Student: The target is a DUF952 domain-containing protein from Anaerolineae: MNIYHIVTAGTWREALEYGTYNADTLKNEGFIHCCTLTQIAGVKEMWFKGISDLLQLEIDPQLLSSDLKYEDSHQTGELFPHIYGPLNLDAVIKVTVCE

The starting nanobody, numbered sequentially, is: EVQLLESGGGLVQPGGSLRLSCAASGRTFSVMSIGWFRQAPGKGREFVATIDRYGDDTYYGDSVKGRFTISRDNSKNTAYLQMNSLRAEDTAVYYCAAVAYERTPDSFRVLPLYWGQGTQVTVSS

Backbone model:
Amino acid sequence: MNIYHIVTAGTWREALEYGTYNADTLKNEGFIHCCTLTQIAGVKEMWFKGISDLLQLEIDPQLLSSDLKYEDSHQTGELFPHIYGPLNLDAVIKVTVCE
Amino acid sequence: EVQLLESGGGLVQPGGSLRLSCAASGRTFSVMSIGWFRQAPGKGREFVATIDRYGDDTYYGDSVKGRFTISRDNSKNTAYLQMNSLRAEDTAVYYCAAVAYERTPDSFRVLPLYWGQGTQVTVSS
Repeated sequence: MNIYHIVTAGTWREALEYGTYNADTLKNEGFIHCCTLTQIAGVKEMWFKGISDLLQLEIDPQLLSSDLKYEDSHQTGELFPHIYGPLNLDAVIKVTVCE
Repeated sequence: EVQLLESGGGLVQPGGSLRLSCAASGRTFSVMSIGWFRQAPGKGREFVATIDRYGDDTYYGDSVKGRFTISRDNSKNTAYLQMNSLRAEDTAVYYCAAVAYERTPDSFRVLPLYWGQGTQVTVSS
């Protein structure tokens, strides 16, 4: 099952320059927040409402170099995929413009 | 550091052909979707074509469809635009770009993330 991560166009551009994607949450929380296909709409509404120039990264978990865990870090009763380490860009199989 | 450099432009007669190249520096070409755009004198930049990172999905602007072909060779960090049946109105500076895009049956949106420096194509008798 592919997983998804939402970024601004500016953040993705910086990742292409650097060669890996290192979300701020890696430093602050220890992992990158991702979601499943069915979770995307809720994540956009809760965390990205009113933000323009968003991109959706589609990630193949079989290509990840960092560990992937499904966790309920917000105690919602729902598990979310978390990447524990940098996201290698080879694992990002599609980048699309969000609406 | 990522840079995109176009080459292969020049002067060509109507009906002629040219092949443009877009060479990428750095290590991230193989994860980029690539677009070609053009800017005629006094006009804004016009979308020409896109190709996804794998070379599997291509899309063309209506004015070039059937005449131009986008391709890529990830082993050479290079994308190409083959331009056939050239017309005077194809005269422009051609730019490659790393892009994000969304395509549905009813719509197409493209967002350039990085621009090349451009190469001039002039179609004149």

All structures and changes in binding here are predictions, not measurements.

How would you categorise R53->Y + Y101->H + L113->F? In CDR2, R53 hydrogen-bonds to the target's V92 backbone and touches I93. In CDR3, Y101 grazes target residues V95 to V97, and L113 grazes A9, W12, R13 and L55.

Tutor: Strongly affinity-reducing, by prediction. No reliable binding arrangement emerges, and the three mutations cannot be judged separately.

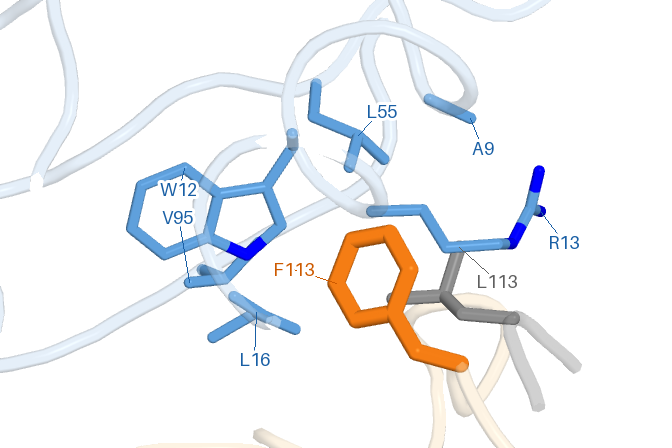
L113->F near target W12, R13 and L55, with the old side chain gray, the new one orange and target residues blue. In every panel, a dashed line is a polar contact in that particular model; the text goes by what most predictions agree on, which may be fewer bonds.

Student: What does V31->A + Y101->R + R109->A do to engagement? V31 in CDR1 touches target L89, Y101 skims the V95 strand, and R109 in CDR3 forms a salt bridge with target E99.

Tutor: Probably much weaker engagement, with no dependable pose. Lost hydrophobic contact could contribute, but no mutation is isolated.

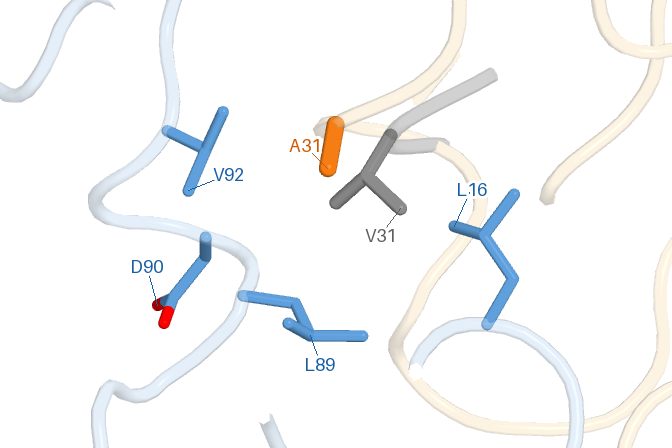
V31->A near target L16 and L89.

Student: Does R53->K + A100->Y + L111->F reduce affinity? R53 bonds to target V92; in CDR3, A100 rests on target L55 and L111 brushes A9, L55 and V97.

Tutor: Yes, predicted affinity falls sharply, and placement is uncertain. The new rings may crowd the interface, or lysine may substitute poorly for arginine.

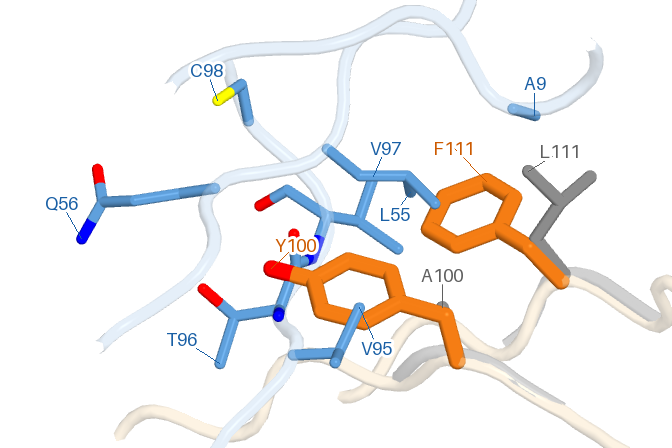
A100->Y + L111->F overlaid on the template's pose, near target L55, V95 and V97.

Student: Does Y54->F bind more tightly or loosely? Y54 in CDR2 lies against target I93.

Tutor: More tightly, as modelled, so it becomes the template. F54 keeps that contact, while R53 gains a hydrogen bond to the target's D90 backbone and A100 meets target V95. Dropping the hydroxyl plausibly suits isoleucine's nonpolar surface.

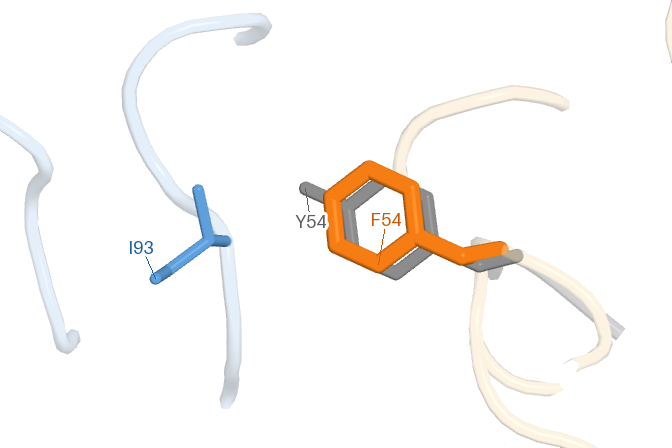
Y54->F beside target I93.

Student: How does T28->S + R103->K + R109->P affect binding favourability? T28 in CDR1 touches target L16 and hydrogen-bonds to its backbone. R103 in CDR3 has no lasting contact, while R109 now bonds to the target's V97 backbone as well as E99.

Tutor: Computed favourability goes up, and all three carry forward. S28 keeps the L16 contacts, K103 hydrogen-bonds to target Q56 and touches T96, and P109 has no steady partner. Binder Y101 gains contact with target K94 and backbone hydrogen bonds with V95 and V97, though A100 loses target L55 and L113 loses its hold on R13. Pairing along the target strand may outweigh the lost salt bridge, but no single mutation earns the credit.

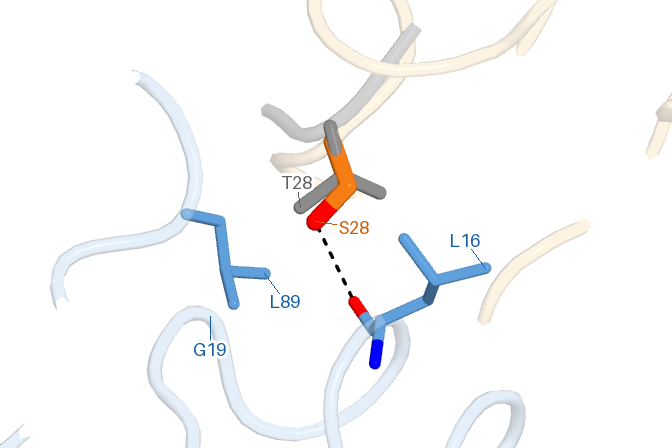
T28->S near target L16, G19 and L89.

Student: Does V99->F + E102->L + K103->P impair binding? In CDR3, V99 has no steady contact, E102 touches target V97, and K103 engages Q56 and T96.

Tutor: Yes, severely in the prediction, leaving no trustworthy pose. Proline cannot supply lysine's hydrogen bond and may distort the loop, though the other mutations could matter too.

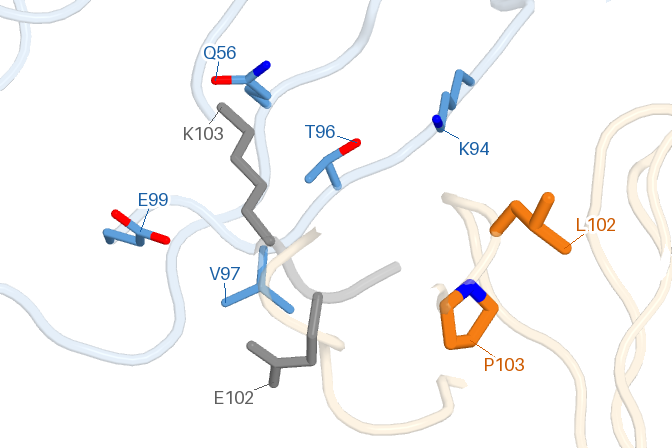
K103->P + E102->L overlaid on the template's pose, near target Q56, T96 and V97.

Student: How would you classify E102->S alone? E102 leans on target V97.

Tutor: Affinity-neutral, by prediction, so the template stays. Serine only brushes V97, suggesting that glutamate's length and charge add little.

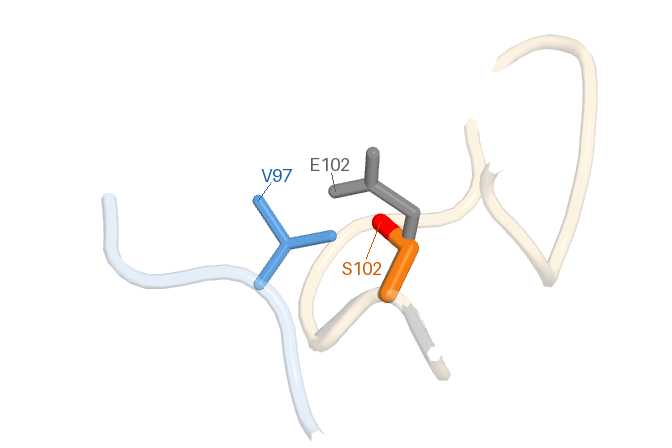
E102->S beside target V97.

Student: What happens to engagement with S28->G? S28 touches target L16 and hydrogen-bonds to its backbone.

Tutor: It is expected to be far weaker. G28 makes a backbone-to-backbone bond with L16 but loses the packing, and framework V2 loses its hold on target E17. Threonine and serine both offer a hydroxyl, which may anchor CDR1; glycine lacks it and is more flexible.

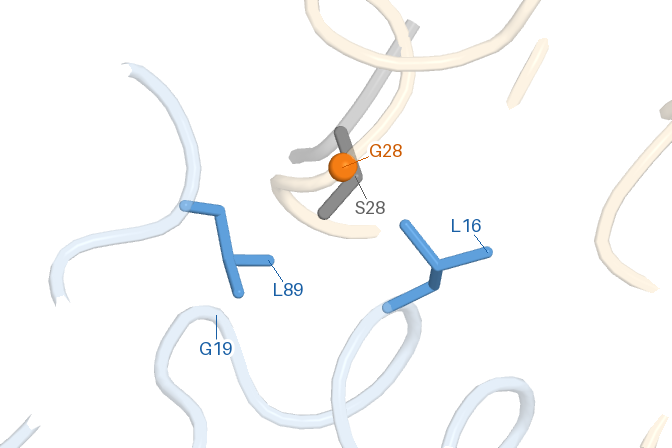
S28->G near target L16, G19 and L89.

Student: Does R53->N lower affinity? R53 hydrogen-bonds to the target backbone at D90 and V92, and lies against D90 and I93.

Tutor: Yes, predicted affinity drops steeply, with no settled pose. Asparagine can donate hydrogen bonds but probably lacks arginine's reach.

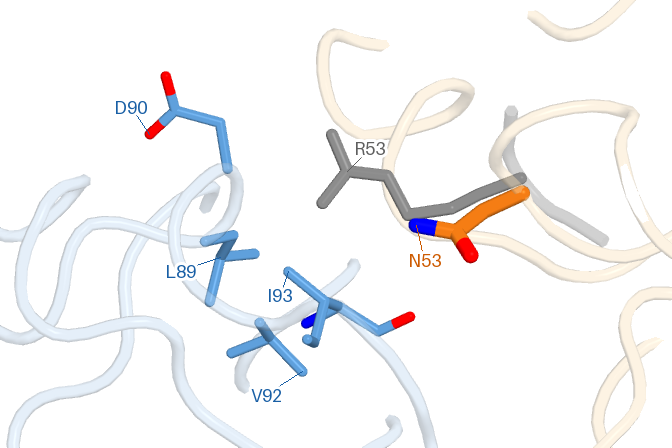
R53->N near target D90, V92 and I93.

Student: Is R53->P, replacing that same bonding arginine, tighter or looser?

Tutor: Far looser, as modelled, again without a reliable pose. Proline donates no hydrogen bonds and may also bend CDR2.

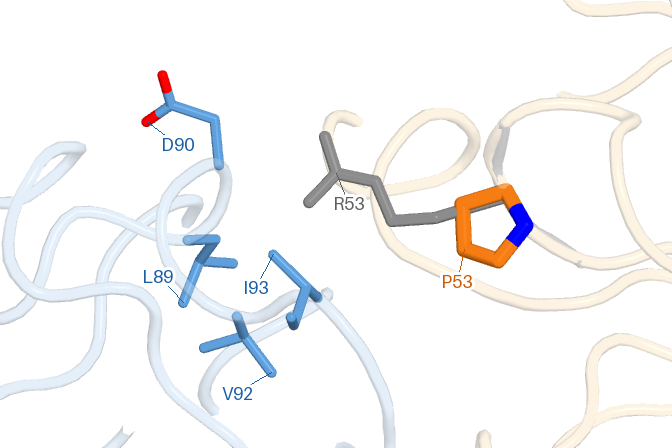
R53->P overlaid on the template's pose, near target D90, V92 and I93.

Student: How does favourability respond to A100->Q + L111->R + L113->Y? These residues touch target V95, V97 and L55, respectively.

Tutor: It goes down greatly in the prediction, and placement is unresolved. Larger, more polar side chains likely suit this hydrophobic patch poorly, though their effects are inseparable.

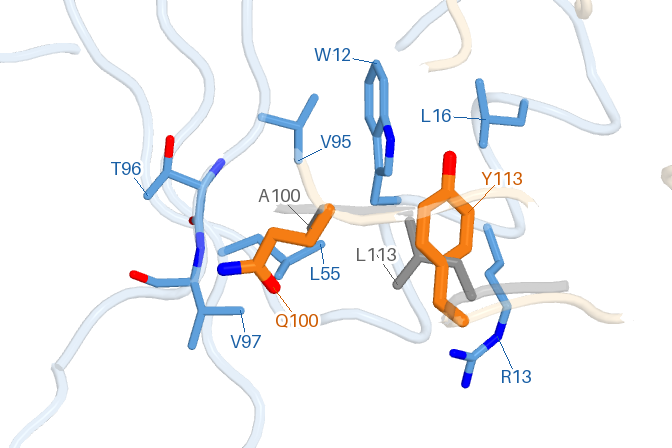
L113->Y + A100->Q overlaid on the template's pose, near target W12, L55 and V95.

Student: Does I34->M harm binding? I34 in CDR1 has no steady target contact.

Tutor: No, predicted binding improves, and M34 joins the template. It makes no steady contact either, so the interface does not explain the gain. Packing within the nanobody is one possibility.

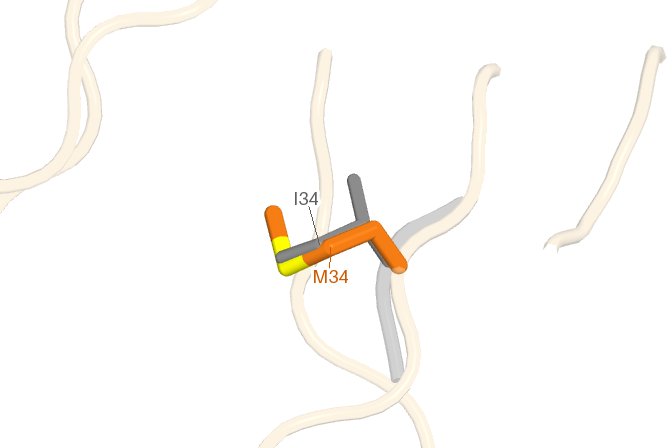
I34->M, with no target residue close enough to be drawn.

Student: Which category fits A100->W + Y101->F + L113->I? A100 touches target V95; Y101 lies against K94 and T96 and pairs with the V95 and V97 backbone; L113 skims A9, W12, R13 and L55.

Tutor: Strongly affinity-reducing, as computed, with no credible pose. Every enlargement of A100 accompanies a loss, suggesting limited room, but each comes with other mutations.

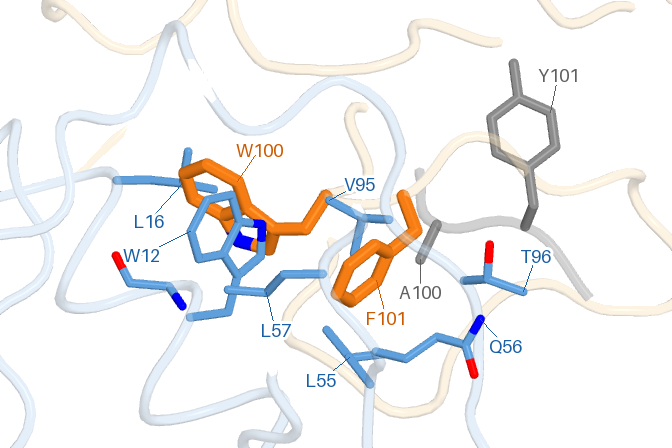
Y101->F + A100->W overlaid on the template's pose, near target L55, V95 and T96.

Student: What do you expect for engagement with L111->I? L111 rests on target V97.

Tutor: Probably no real change, so L111 stays. Isoleucine keeps that contact, while binder R27 shifts from target G19 to Y18. Either aliphatic shape seems adequate.

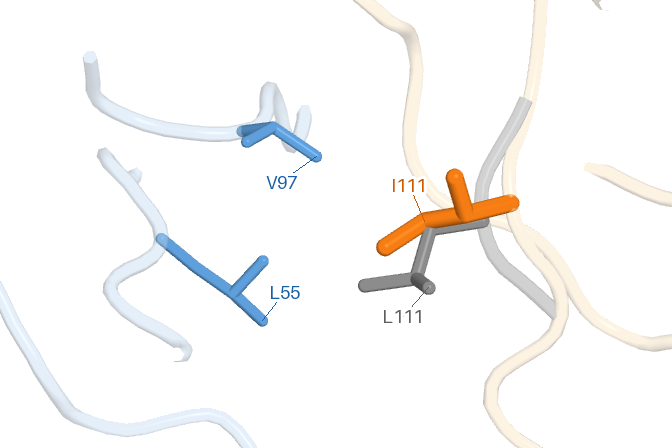
L111->I near target L55 and V97.

Student: Does R53->Y alone reduce affinity? The arginine still bonds to the target backbone at D90 and V92.

Tutor: Yes, predicted affinity falls sharply, with no convincing pose. Like asparagine and proline, tyrosine lacks the long, positively charged group that probably grips those backbone carbonyls.

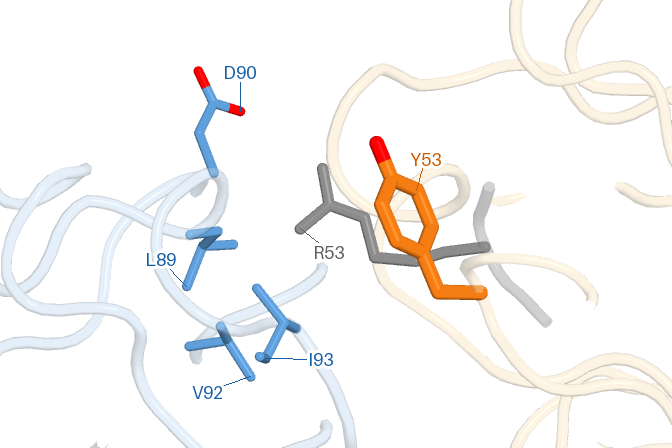
R53->Y near target D90, V92 and I93.

Student: Is Y101->Q tighter or looser? Y101's side chain meets target K94 and T96, while its backbone bonds to V95 and V97.

Tutor: Much looser, as modelled. The backbone bonds survive, but the side-chain packing disappears, and binder K103 loses target Q56 and T96. Tyrosine apparently supports its neighbour as well as covering the strand.

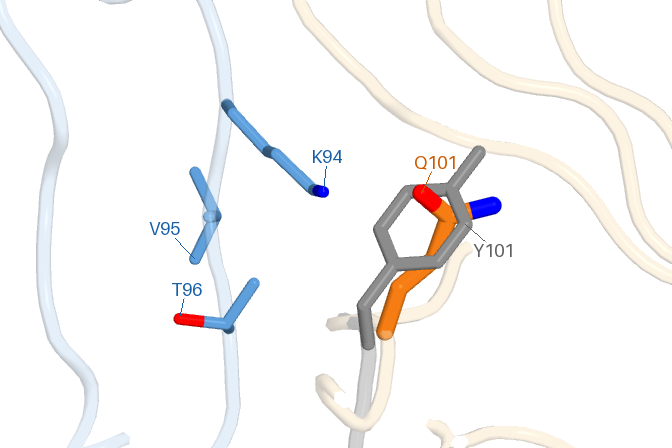
Y101->Q near target K94, V95 and T96.

Student: How does L113->W affect favourability? L113 lightly contacts target A9, W12, R13 and L55.

Tutor: Predicted favourability plunges, and no reliable pose remains. Light contact need not mean spare room: tryptophan may be too bulky between the target's helix and strand.

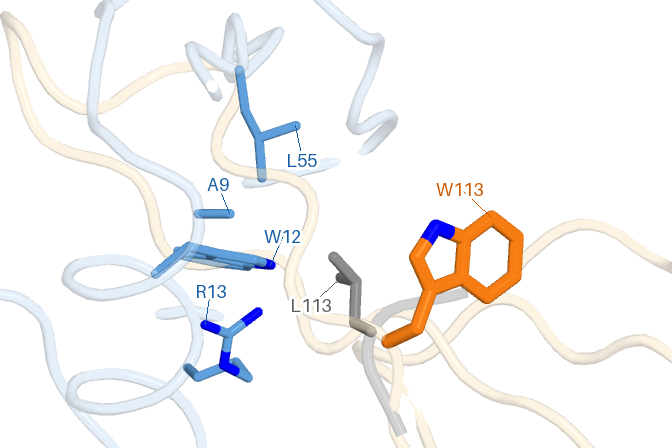
L113->W overlaid on the template's pose, near target A9, W12, R13 and L55.

Student: Which design is best overall?

Tutor: The template carrying T28->S + I34->M + Y54->F + R103->K + R109->P. It is predicted to bind far better than the start, with a confidently modelled interface.

Its sequence is: EVQLLESGGGLVQPGGSLRLSCAASGRSFSVMSMGWFRQAPGKGREFVATIDRFGDDTYYGDSVKGRFTISRDNSKNTAYLQMNSLRAEDTAVYYCAAVAYEKTPDSFPVLPLYWGQGTQVTVSS

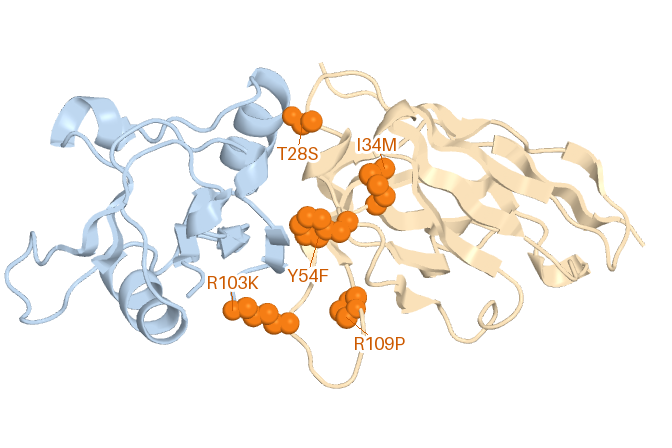
The final complex, with the target pale blue, the binder pale orange and side chains differing from the start as orange spheres.

Student: What does this target want from a binder?

Tutor: The predictions favor three anchors. Along the target's K94 to V97 strand, they favor backbone pairing with tyrosine at binder position 101, supported by K103 reaching target Q56 and an aliphatic residue at 111 against V97. At target D90 to I93, they favor arginine at 53 for backbone hydrogen bonds and phenylalanine at 54 for nonpolar contact. At the target helix, they favor a small hydroxyl-bearing residue at 28 against L16, with binder V2 and Y114 holding E17 throughout the retained designs.

Away from the interface, methionine is preferred at 34. Position 102 tolerates serine, and the salt bridge to target E99 appears dispensable. Avoid replacing R53, or placing glycine at 28, glutamine at 101 or tryptophan at 113. Bulk at 100 also looks unfavourable, though that evidence comes only from combined mutations.